# Reshaping a nanobody against a Paludibaculum DUF1499 protein

A glycine, the one amino acid without a side chain, sits in a loop of this target just past the end of a helix. That loop and the helical surface beside it form the site for a 112-residue nanobody. The target is a DUF1499 domain-containing protein from Paludibaculum, and the sequence shown may be a single domain of it.

Target: MLCPALLLLAALPAKPAGHCDSNPETAWCQAKTIFICARSGFMREAELERAIIQKPEFAKTGLVITRTQKDADLVLEVRRKPFTSQFTISVIDRRRQLLLGSDRSNSIGGHIEPKLANDFVRMLRANR

Starting nanobody: EVQLVESGGGLVQAGGSLRLSCVASGISIDSLGMAWYRQPPGNERDWVATIQFGIPVYADSVKGRFTVSRDNAKNTLYLQMNSLEPEDTATYYCWDGRRRIWGQGTLVTVSS

The predicted pose of the binder on its target:
Amino acid sequence: MLCPALLLLAALPAKPAGHCDSNPETAWCQAKTIFICARSGFMREAELERAIIQKPEFAKTGLVITRTQKDADLVLEVRRKPFTSQFTISVIDRRRQLLLGSDRSNSIGGHIEPKLANDFVRMLRANR
Amino acid sequence: EVQLVESGGGLVQAGGSLRLSCVASGISIDSLGMAWYRQPPGNERDWVATIQFGIPVYADSVKGRFTVSRDNAKNTLYLQMNSLEPEDTATYYCWDGRRRIWGQGTLVTVSS
Repeated sequence: MLCPALLLLAALPAKPAGHCDSNPETAWCQAKTIFICARSGFMREAELERAIIQKPEFAKTGLVITRTQKDADLVLEVRRKPFTSQFTISVIDRRRQLLLGSDRSNSIGGHIEPKLANDFVRMLRANR
Repeated sequence: EVQLVESGGGLVQAGGSLRLSCVASGISIDSLGMAWYRQPPGNERDWVATIQFGIPVYADSVKGRFTVSRDNAKNTLYLQMNSLEPEDTATYYCWDGRRRIWGQGTLVTVSS
């Protein structure tokens, strides 16, 4: 699946409350749906999806993966830096086109999909 | 209108089993992210299990003892609870992630 390029505005970091009880208005706390968007042929999108679904940290949020990007509240975008083993995973507020968080992992020493899933759930824990 | 209705709760001895049902109306439960949560008396609501795209995930405290499943023909989500312990005593709630709706809950009491 081809991911459209998103024009990103960097958001200032949300306060690291990590809990929606204290700051329920954030995009992290209001989101219901997430679309997974891989921009690299060197990673299997379905395996990333499966790795995320199996994480208890994701499962307990009530977030639902959608197959339709235009209906998603959040976009989880993965890009590979050309000619490297480095991948960036980004969480984007789709409607506002704002970057909510990002992290990096490399594929050295194993499959990249579990590492990216770990990166994503760390962002979930910090912000939900 | 969309509703979730839980049933199957009751009083059971430790080591026993119960099967909870959550019947959905007004929506189809296939492919949706659905979950079970529970609220022990006097405590916060805790996550129990989620099923999304046919993949179940469990809280550590229930793994190996509880099984979540769906019957799409009956539009029903199930929670099979085996080897019940007094710590499992709670009101159990069905949850739909897309609509963010709860059922009314069904009380499970596990006596020692």

All structures and effects described here are computed, with predicted complexes judged at their interface, and none has been measured. Residues are numbered sequentially along each chain, without an antibody numbering scheme.

The glycine is the target's Gly62, followed by Leu63, Val64 and Ile65. The helical surface includes Glu49, Ile53, Gln54, Pro56, Ala59 and Lys60. At the start, the nanobody's framework Trp47 lies against Pro56, Ala59 and Lys60, CDR2 spans helix and loop, and CDR3 reaches Val64 and Lys32. Each variant carries one substitution in the nanobody and is compared with the parent sequence, the best design up to that point.

## Thr50Lys

Thr50Lys, in CDR2, is expected to reduce affinity. The threonine rests against the target's Ala59 and hydrogen-bonds to its backbone. With lysine, no reliable binding pose emerges, so there are no new contacts to interpret. A long, charged side chain may be hard to accommodate where a short one sits so close to the helix. Thr50 stays.

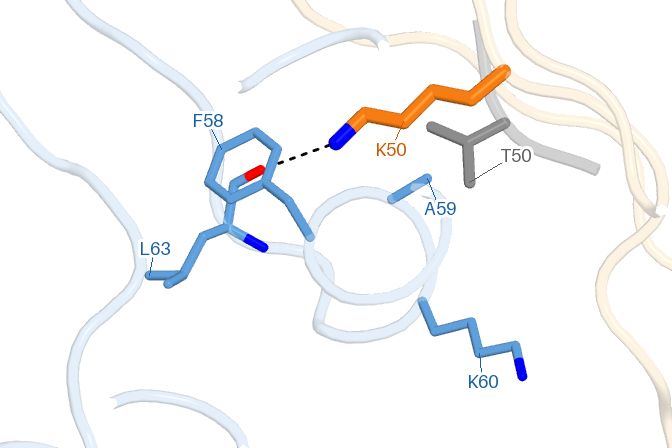
Thr50Lys near the target's Phe58, Ala59, Lys60 and Leu63, with the old side chain in gray, the new one in orange and target residues in blue. Dashes in these pictures mark polar contacts in a single prediction; the description keeps to bonds found in a majority of the models.

## Arg100Asn

In CDR3, Arg100Asn leaves predicted affinity about the same. The arginine hydrogen-bonds to the backbone of the target's Ala31 and leans on Lys32, but also lies near the like charge of Arg128. Asparagine makes no consistent contact. Lost attraction and relieved repulsion may cancel, or both may be minor. The parent sequence is unchanged.

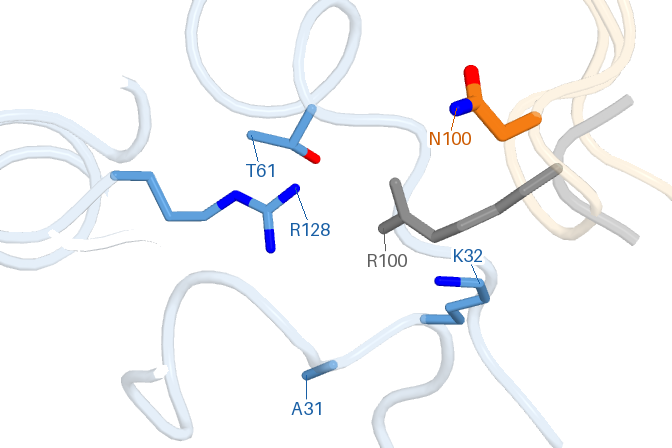
Arg100Asn with the target's Ala31, Lys32, Thr61 and Arg128.

## Gly97Met

Gly97Met is predicted to boost binding greatly. This CDR3 glycine only grazes the target's Lys32, Gly62 and Val64, whereas methionine settles against Gly62 and Val64. The nanobody's Arg100 also gains hydrogen bonds to the backbone of Lys32 and Gly62, while its Gln52 stops touching Val64.

A target glycine leaves room for a partner to approach the main chain, and the flexible, nonpolar methionine probably fills that space while covering the nearby valine. This variant becomes the parent sequence.

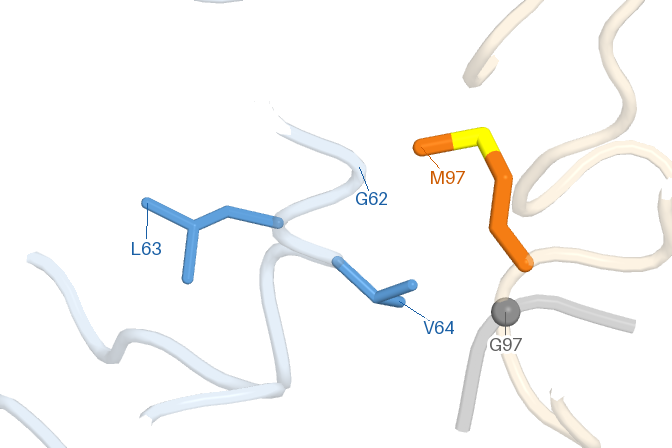
Gly97Met beside the target's Gly62, Leu63 and Val64.

## Trp95Phe

Predicted binding is essentially unchanged by Trp95Phe, also in CDR3. Tryptophan touches the target's Gly62, but the smaller ring has no lasting contact, and the nanobody's Arg100 loses its hydrogen bond to the Lys32 backbone. Neither interaction seems to matter much on this evidence. Trp95 is retained.

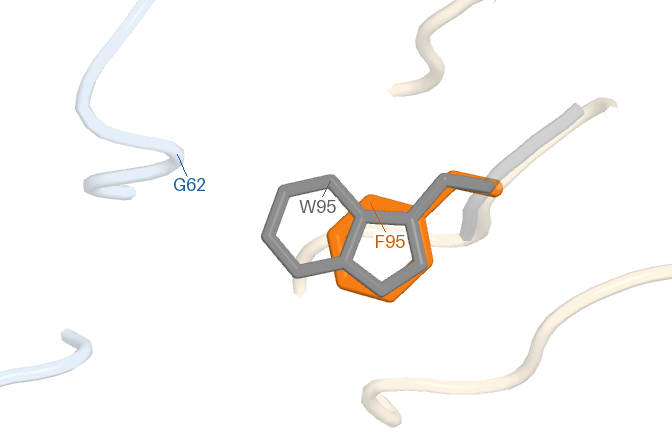
Trp95Phe next to the target's Gly62.

## Arg100Asn alongside Met97

With Met97 in place, Arg100Asn again has little effect on expected affinity. This time the arginine starts with hydrogen bonds to the backbone of the target's Lys32 and Gly62, and rests against Lys32. Asparagine gives all of this up at no evident cost, which suggests that the benefit of Met97 owes little to the new arginine bonds. Arg100 remains.

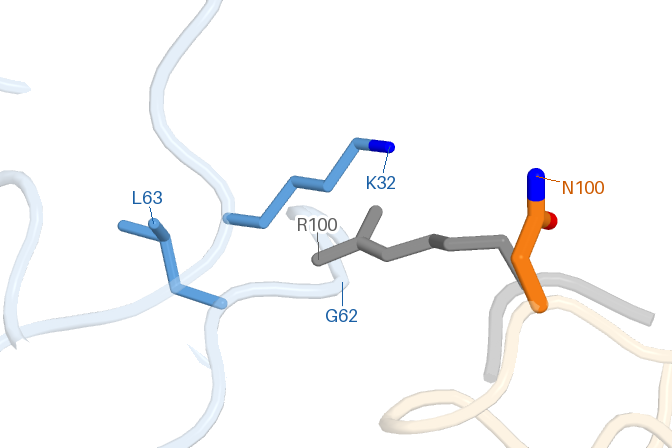
Arg100Asn with the target's Lys32, Gly62 and Leu63.

## Phe53Arg

The CDR2 substitution Phe53Arg is expected to enhance affinity. Phenylalanine lies against the target's Glu49, Ile53, Ile65 and Arg67, a patch that mixes nonpolar and charged groups. Arginine still contacts both isoleucines, and adds a salt bridge to Glu49 and a hydrogen bond to the Ile65 backbone, although it comes near the positive Arg67.

A side chain with a hydrocarbon stem and a charged tip plausibly suits this patch better than an aromatic ring does. Arg53 joins Met97 in the parent sequence.

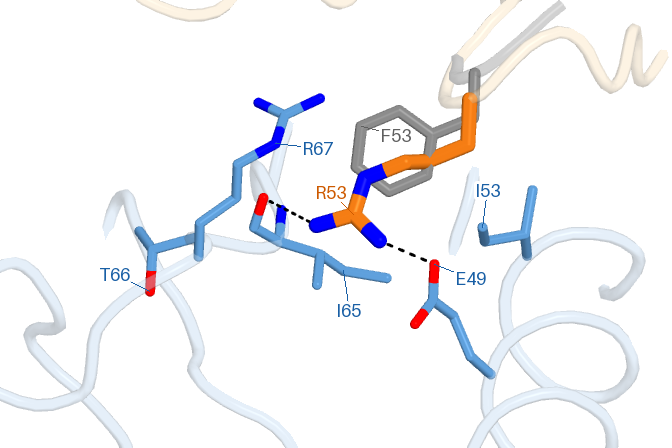
Phe53Arg among the target's Glu49, Ile53, Ile65, Thr66 and Arg67.

## Thr50Ile

Thr50Ile is predicted to diminish binding sharply. Isoleucine still touches the target's Ala59 but has no hydroxyl, and the hydrogen bond to that backbone disappears. Elsewhere, the nanobody's Arg53 loses its packing against Ile65, Trp95 leaves Gly62, and Arg100 drops its bond to Lys32. Such scattered losses suggest that the larger side chain disturbs how the whole nanobody sits. The substitution is discarded.

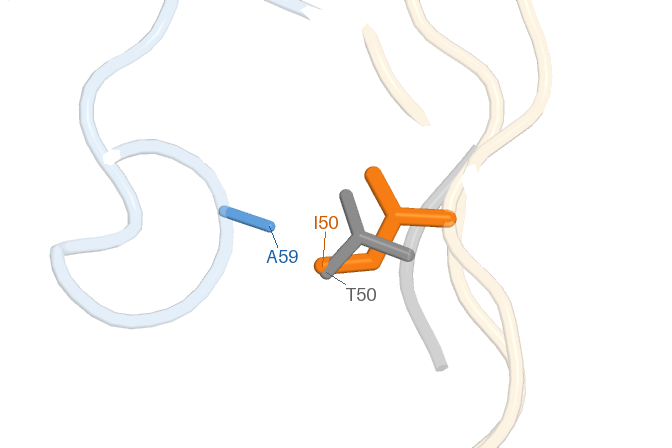
Thr50Ile against the target's Ala59.

## Val57Arg

A large reduction in affinity is expected from Val57Arg. This CDR2 valine nestles against the target's Gln54, Pro56 and Ala59, and the arginine variant yields no dependable pose. The likely difficulty is fitting a long, charged residue onto a close, uncharged stretch of helix. Val57 stays.

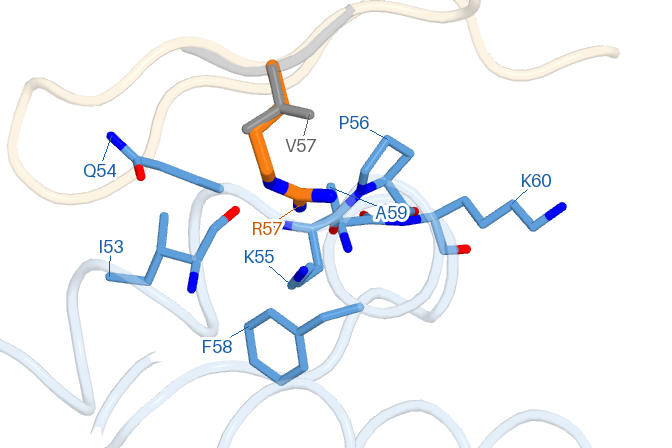
Val57Arg, with the variant overlaid on the earlier design's pose, near the target's Ile53, Gln54, Lys55, Pro56, Phe58, Ala59 and Lys60.

## Gly33Pro

Gly33Pro, in CDR1, is predicted to boost binding. Glycine has no stable contact with the target, while the proline ring meets Val64, the same residue that the nanobody's Met97 touches. Added nonpolar cover for that valine is a reasonable explanation. Proline also restricts the backbone and may steady CDR1, though the contacts cannot show this. The parent sequence now carries Pro33, Arg53 and Met97.

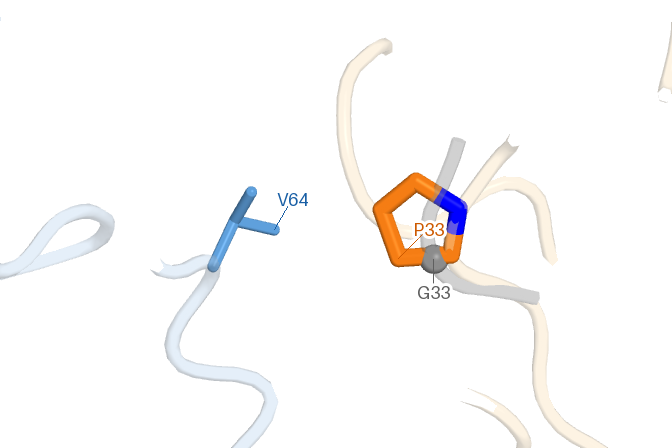
Gly33Pro beside the target's Val64.

## Val57Thr

Val57Thr makes no appreciable difference to predicted affinity. Threonine has nearly the shape of valine, keeps the contacts with the target's Gln54, Pro56 and Ala59, and adds a hydrogen bond to the Ile53 backbone. That bond may merely repay the cost of taking a hydroxyl out of water. Together with the arginine result, this points to compact size as the main requirement. The parent sequence keeps valine.

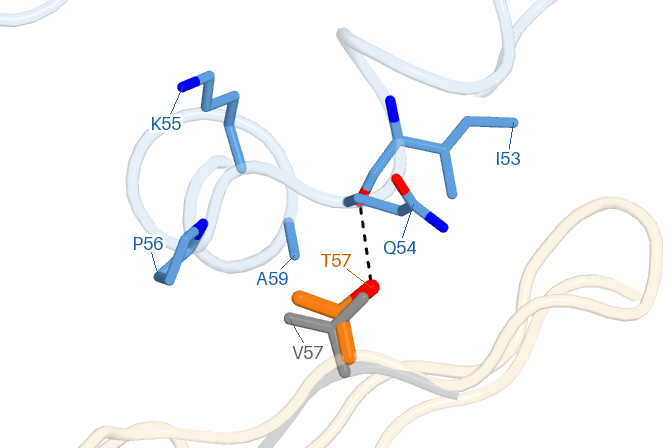
Val57Thr with the target's Ile53, Gln54, Lys55, Pro56 and Ala59.

## Met97Ile

With Met97Ile, affinity is expected to fall steeply. Both residues touch the target's Gly62 and Val64, and the only contact lost is the bond from the nanobody's Arg100 to the Lys32 backbone. That bond also vanished in Trp95Phe without penalty, so the contacts do not explain the drop. Perhaps isoleucine, branched close to its backbone, cannot follow the loop as closely as the slender methionine. Met97 is kept.

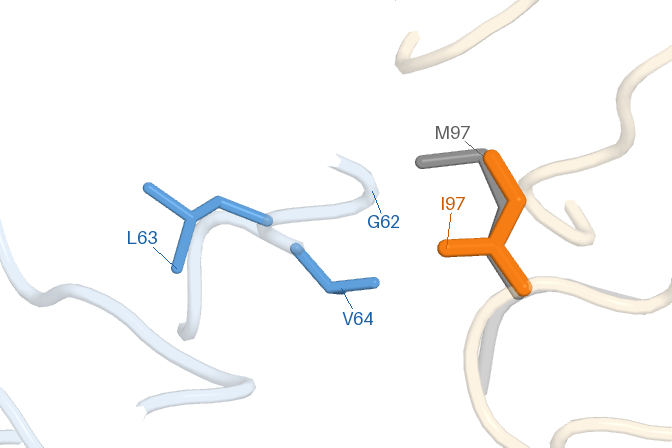
Met97Ile beside the target's Gly62, Leu63 and Val64.

## Thr50Leu

Thr50Leu is predicted to diminish binding. Like isoleucine, leucine touches the target's Ala59 without hydrogen-bonding to it, and other contacts shift. The nanobody's Arg53 gains packing against Glu49 but loses its bond to Ile65, Val57 trades Pro56 for Ile53, Trp95 leaves Gly62, and Arg100 approaches the positive charge of Lys32.

Lysine, isoleucine and leucine are all larger than threonine and all lack its hydroxyl, so size, hydrogen bonding or both could be responsible. Thr50 stays.

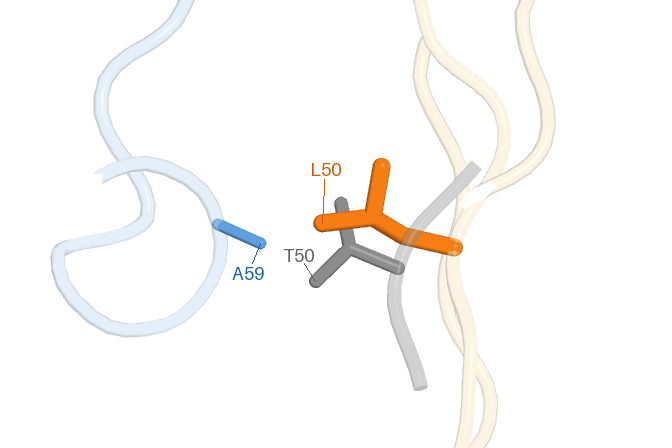
Thr50Leu against the target's Ala59.

## Arg53Thr

Arg53Thr is expected to reduce affinity. Threonine touches only the target's Ile53, giving up the Glu49 salt bridge and all contact with Ile65. The nanobody's Ile55 also loses its hold on the target's Arg50. Threonine appears too short to span this patch, and the parent sequence retains arginine.

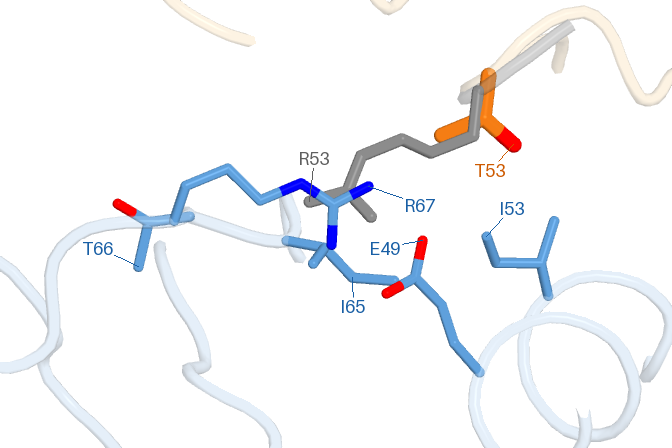
Arg53Thr among the target's Glu49, Ile53, Ile65, Thr66 and Arg67.

## Arg100Trp

Diminished binding is predicted for Arg100Trp. Tryptophan rests on the target's Lys32 but lacks arginine's hydrogen bonds to the Lys32 and Gly62 backbone. Asparagine lost those bonds too without harm, so their absence is an unlikely explanation. The bulky, rigid ring may simply fit poorly here. It is not carried forward.

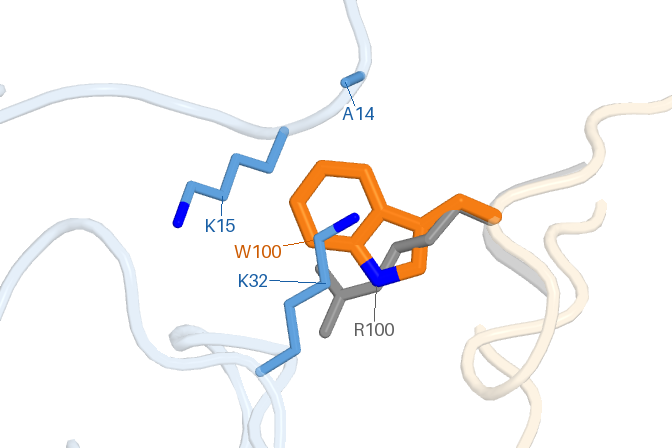
Arg100Trp, with the old binder overlaid on the new pose, near the target's Ala14, Lys15 and Lys32.

## Arg100Glu

Reversing the charge with Arg100Glu is expected to reduce affinity. Glutamate lies against the target's Lys32 and forms a salt bridge with it, while arginine's backbone hydrogen bonds go and the nanobody's Trp95 parts from Gly62. Since similar losses were tolerated earlier, the contacts offer no clear cause. The ion pair may not repay the cost of partly shielding a carboxylate from water. Arg100 stays.

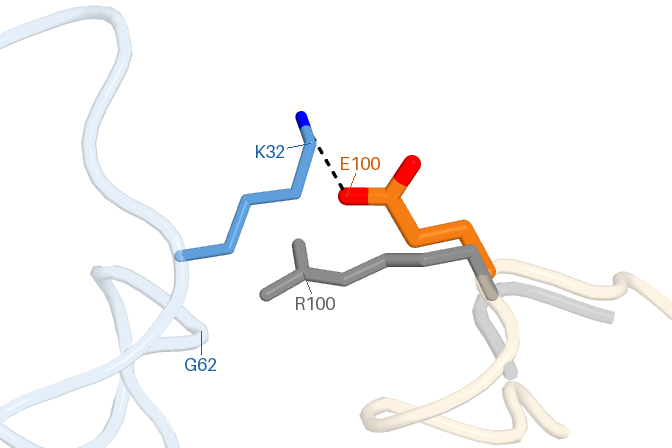
Arg100Glu with the target's Lys32 and Gly62.

## Arg53Lys

Arg53Lys is predicted to bind about as well as the parent sequence. Lysine lies along the target's Glu49, Ile53 and Ile65, without arginine's salt bridge or its hydrogen bond to the Ile65 backbone. Those particular bonds therefore seem dispensable. Length combined with positive charge is what arginine and lysine share, and what phenylalanine and threonine lack. Arginine is retained.

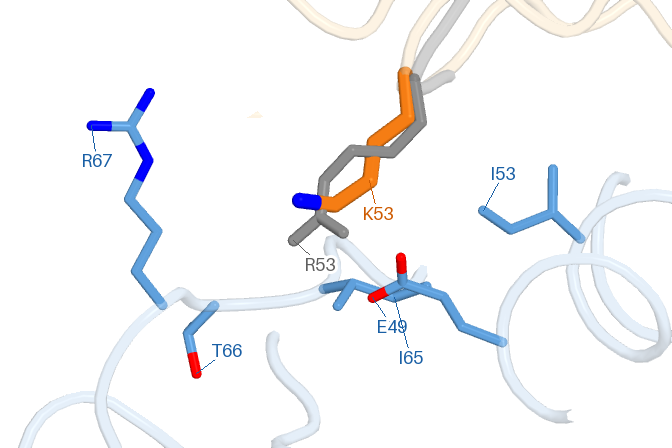
Arg53Lys among the target's Glu49, Ile53, Ile65, Thr66 and Arg67.

## Gln52Ala

Gln52Ala, in CDR2, is expected to reduce affinity severely. Glutamine hydrogen-bonds to the backbone of the target's Leu63 and Ile65, and with alanine no trustworthy pose is found. An amide can both donate and accept hydrogen bonds, which suits an exposed stretch of main chain, while a methyl group does neither. Gln52 probably anchors the nanobody on this loop, and it stays.

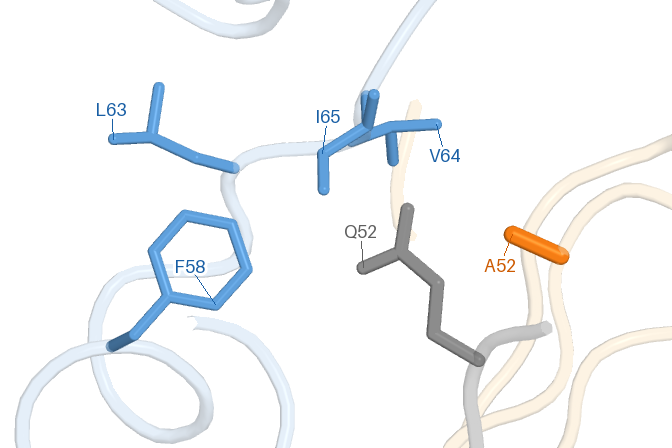
Gln52Ala near the target's Phe58, Leu63, Val64 and Ile65.

## The resulting design

The best design combines Gly33Pro, Phe53Arg and Gly97Met. It is predicted to bind far better than the starting nanobody, and its interface is modelled with confidence.

Final nanobody: EVQLVESGGGLVQAGGSLRLSCVASGISIDSLPMAWYRQPPGNERDWVATIQRGIPVYADSVKGRFTVSRDNAKNTLYLQMNSLEPEDTATYYCWDMRRRIWGQGTLVTVSS

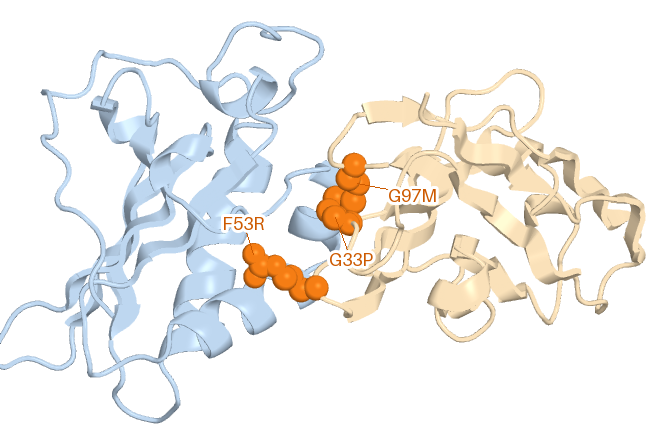
The whole final complex, with the target in pale blue, the binder in pale orange and side chains that differ from the start as orange spheres.

## What this target wants from a binder

The predictions favor polar groups that meet the target's backbone: the nanobody's Gln52 at Leu63 and Ile65, and the small, hydroxyl-bearing Thr50 at Ala59. They also favor nonpolar cover for the loop, with an unbranched methionine at position 97 over Gly62 and Val64, and proline at 33 against Val64.

On the helical side, binder position 53 does best with a long, positive side chain, arginine or lysine, that crosses the target's Ile53 and Ile65 toward Glu49. Position 57 suits a compact valine or threonine. The nanobody's Trp47 and Ile55 also contact this surface, but their importance is untested.

The models disfavor larger residues at binder position 50, alanine at 52, threonine at 53, arginine at 57, and glycine or isoleucine at 97. Position 95 accepts phenylalanine, and position 100 tolerates asparagine but fares worse with tryptophan or glutamate. Across these predictions, a side chain's shape and reach appear to be better guides than the addition of a hydrogen bond or salt bridge alone.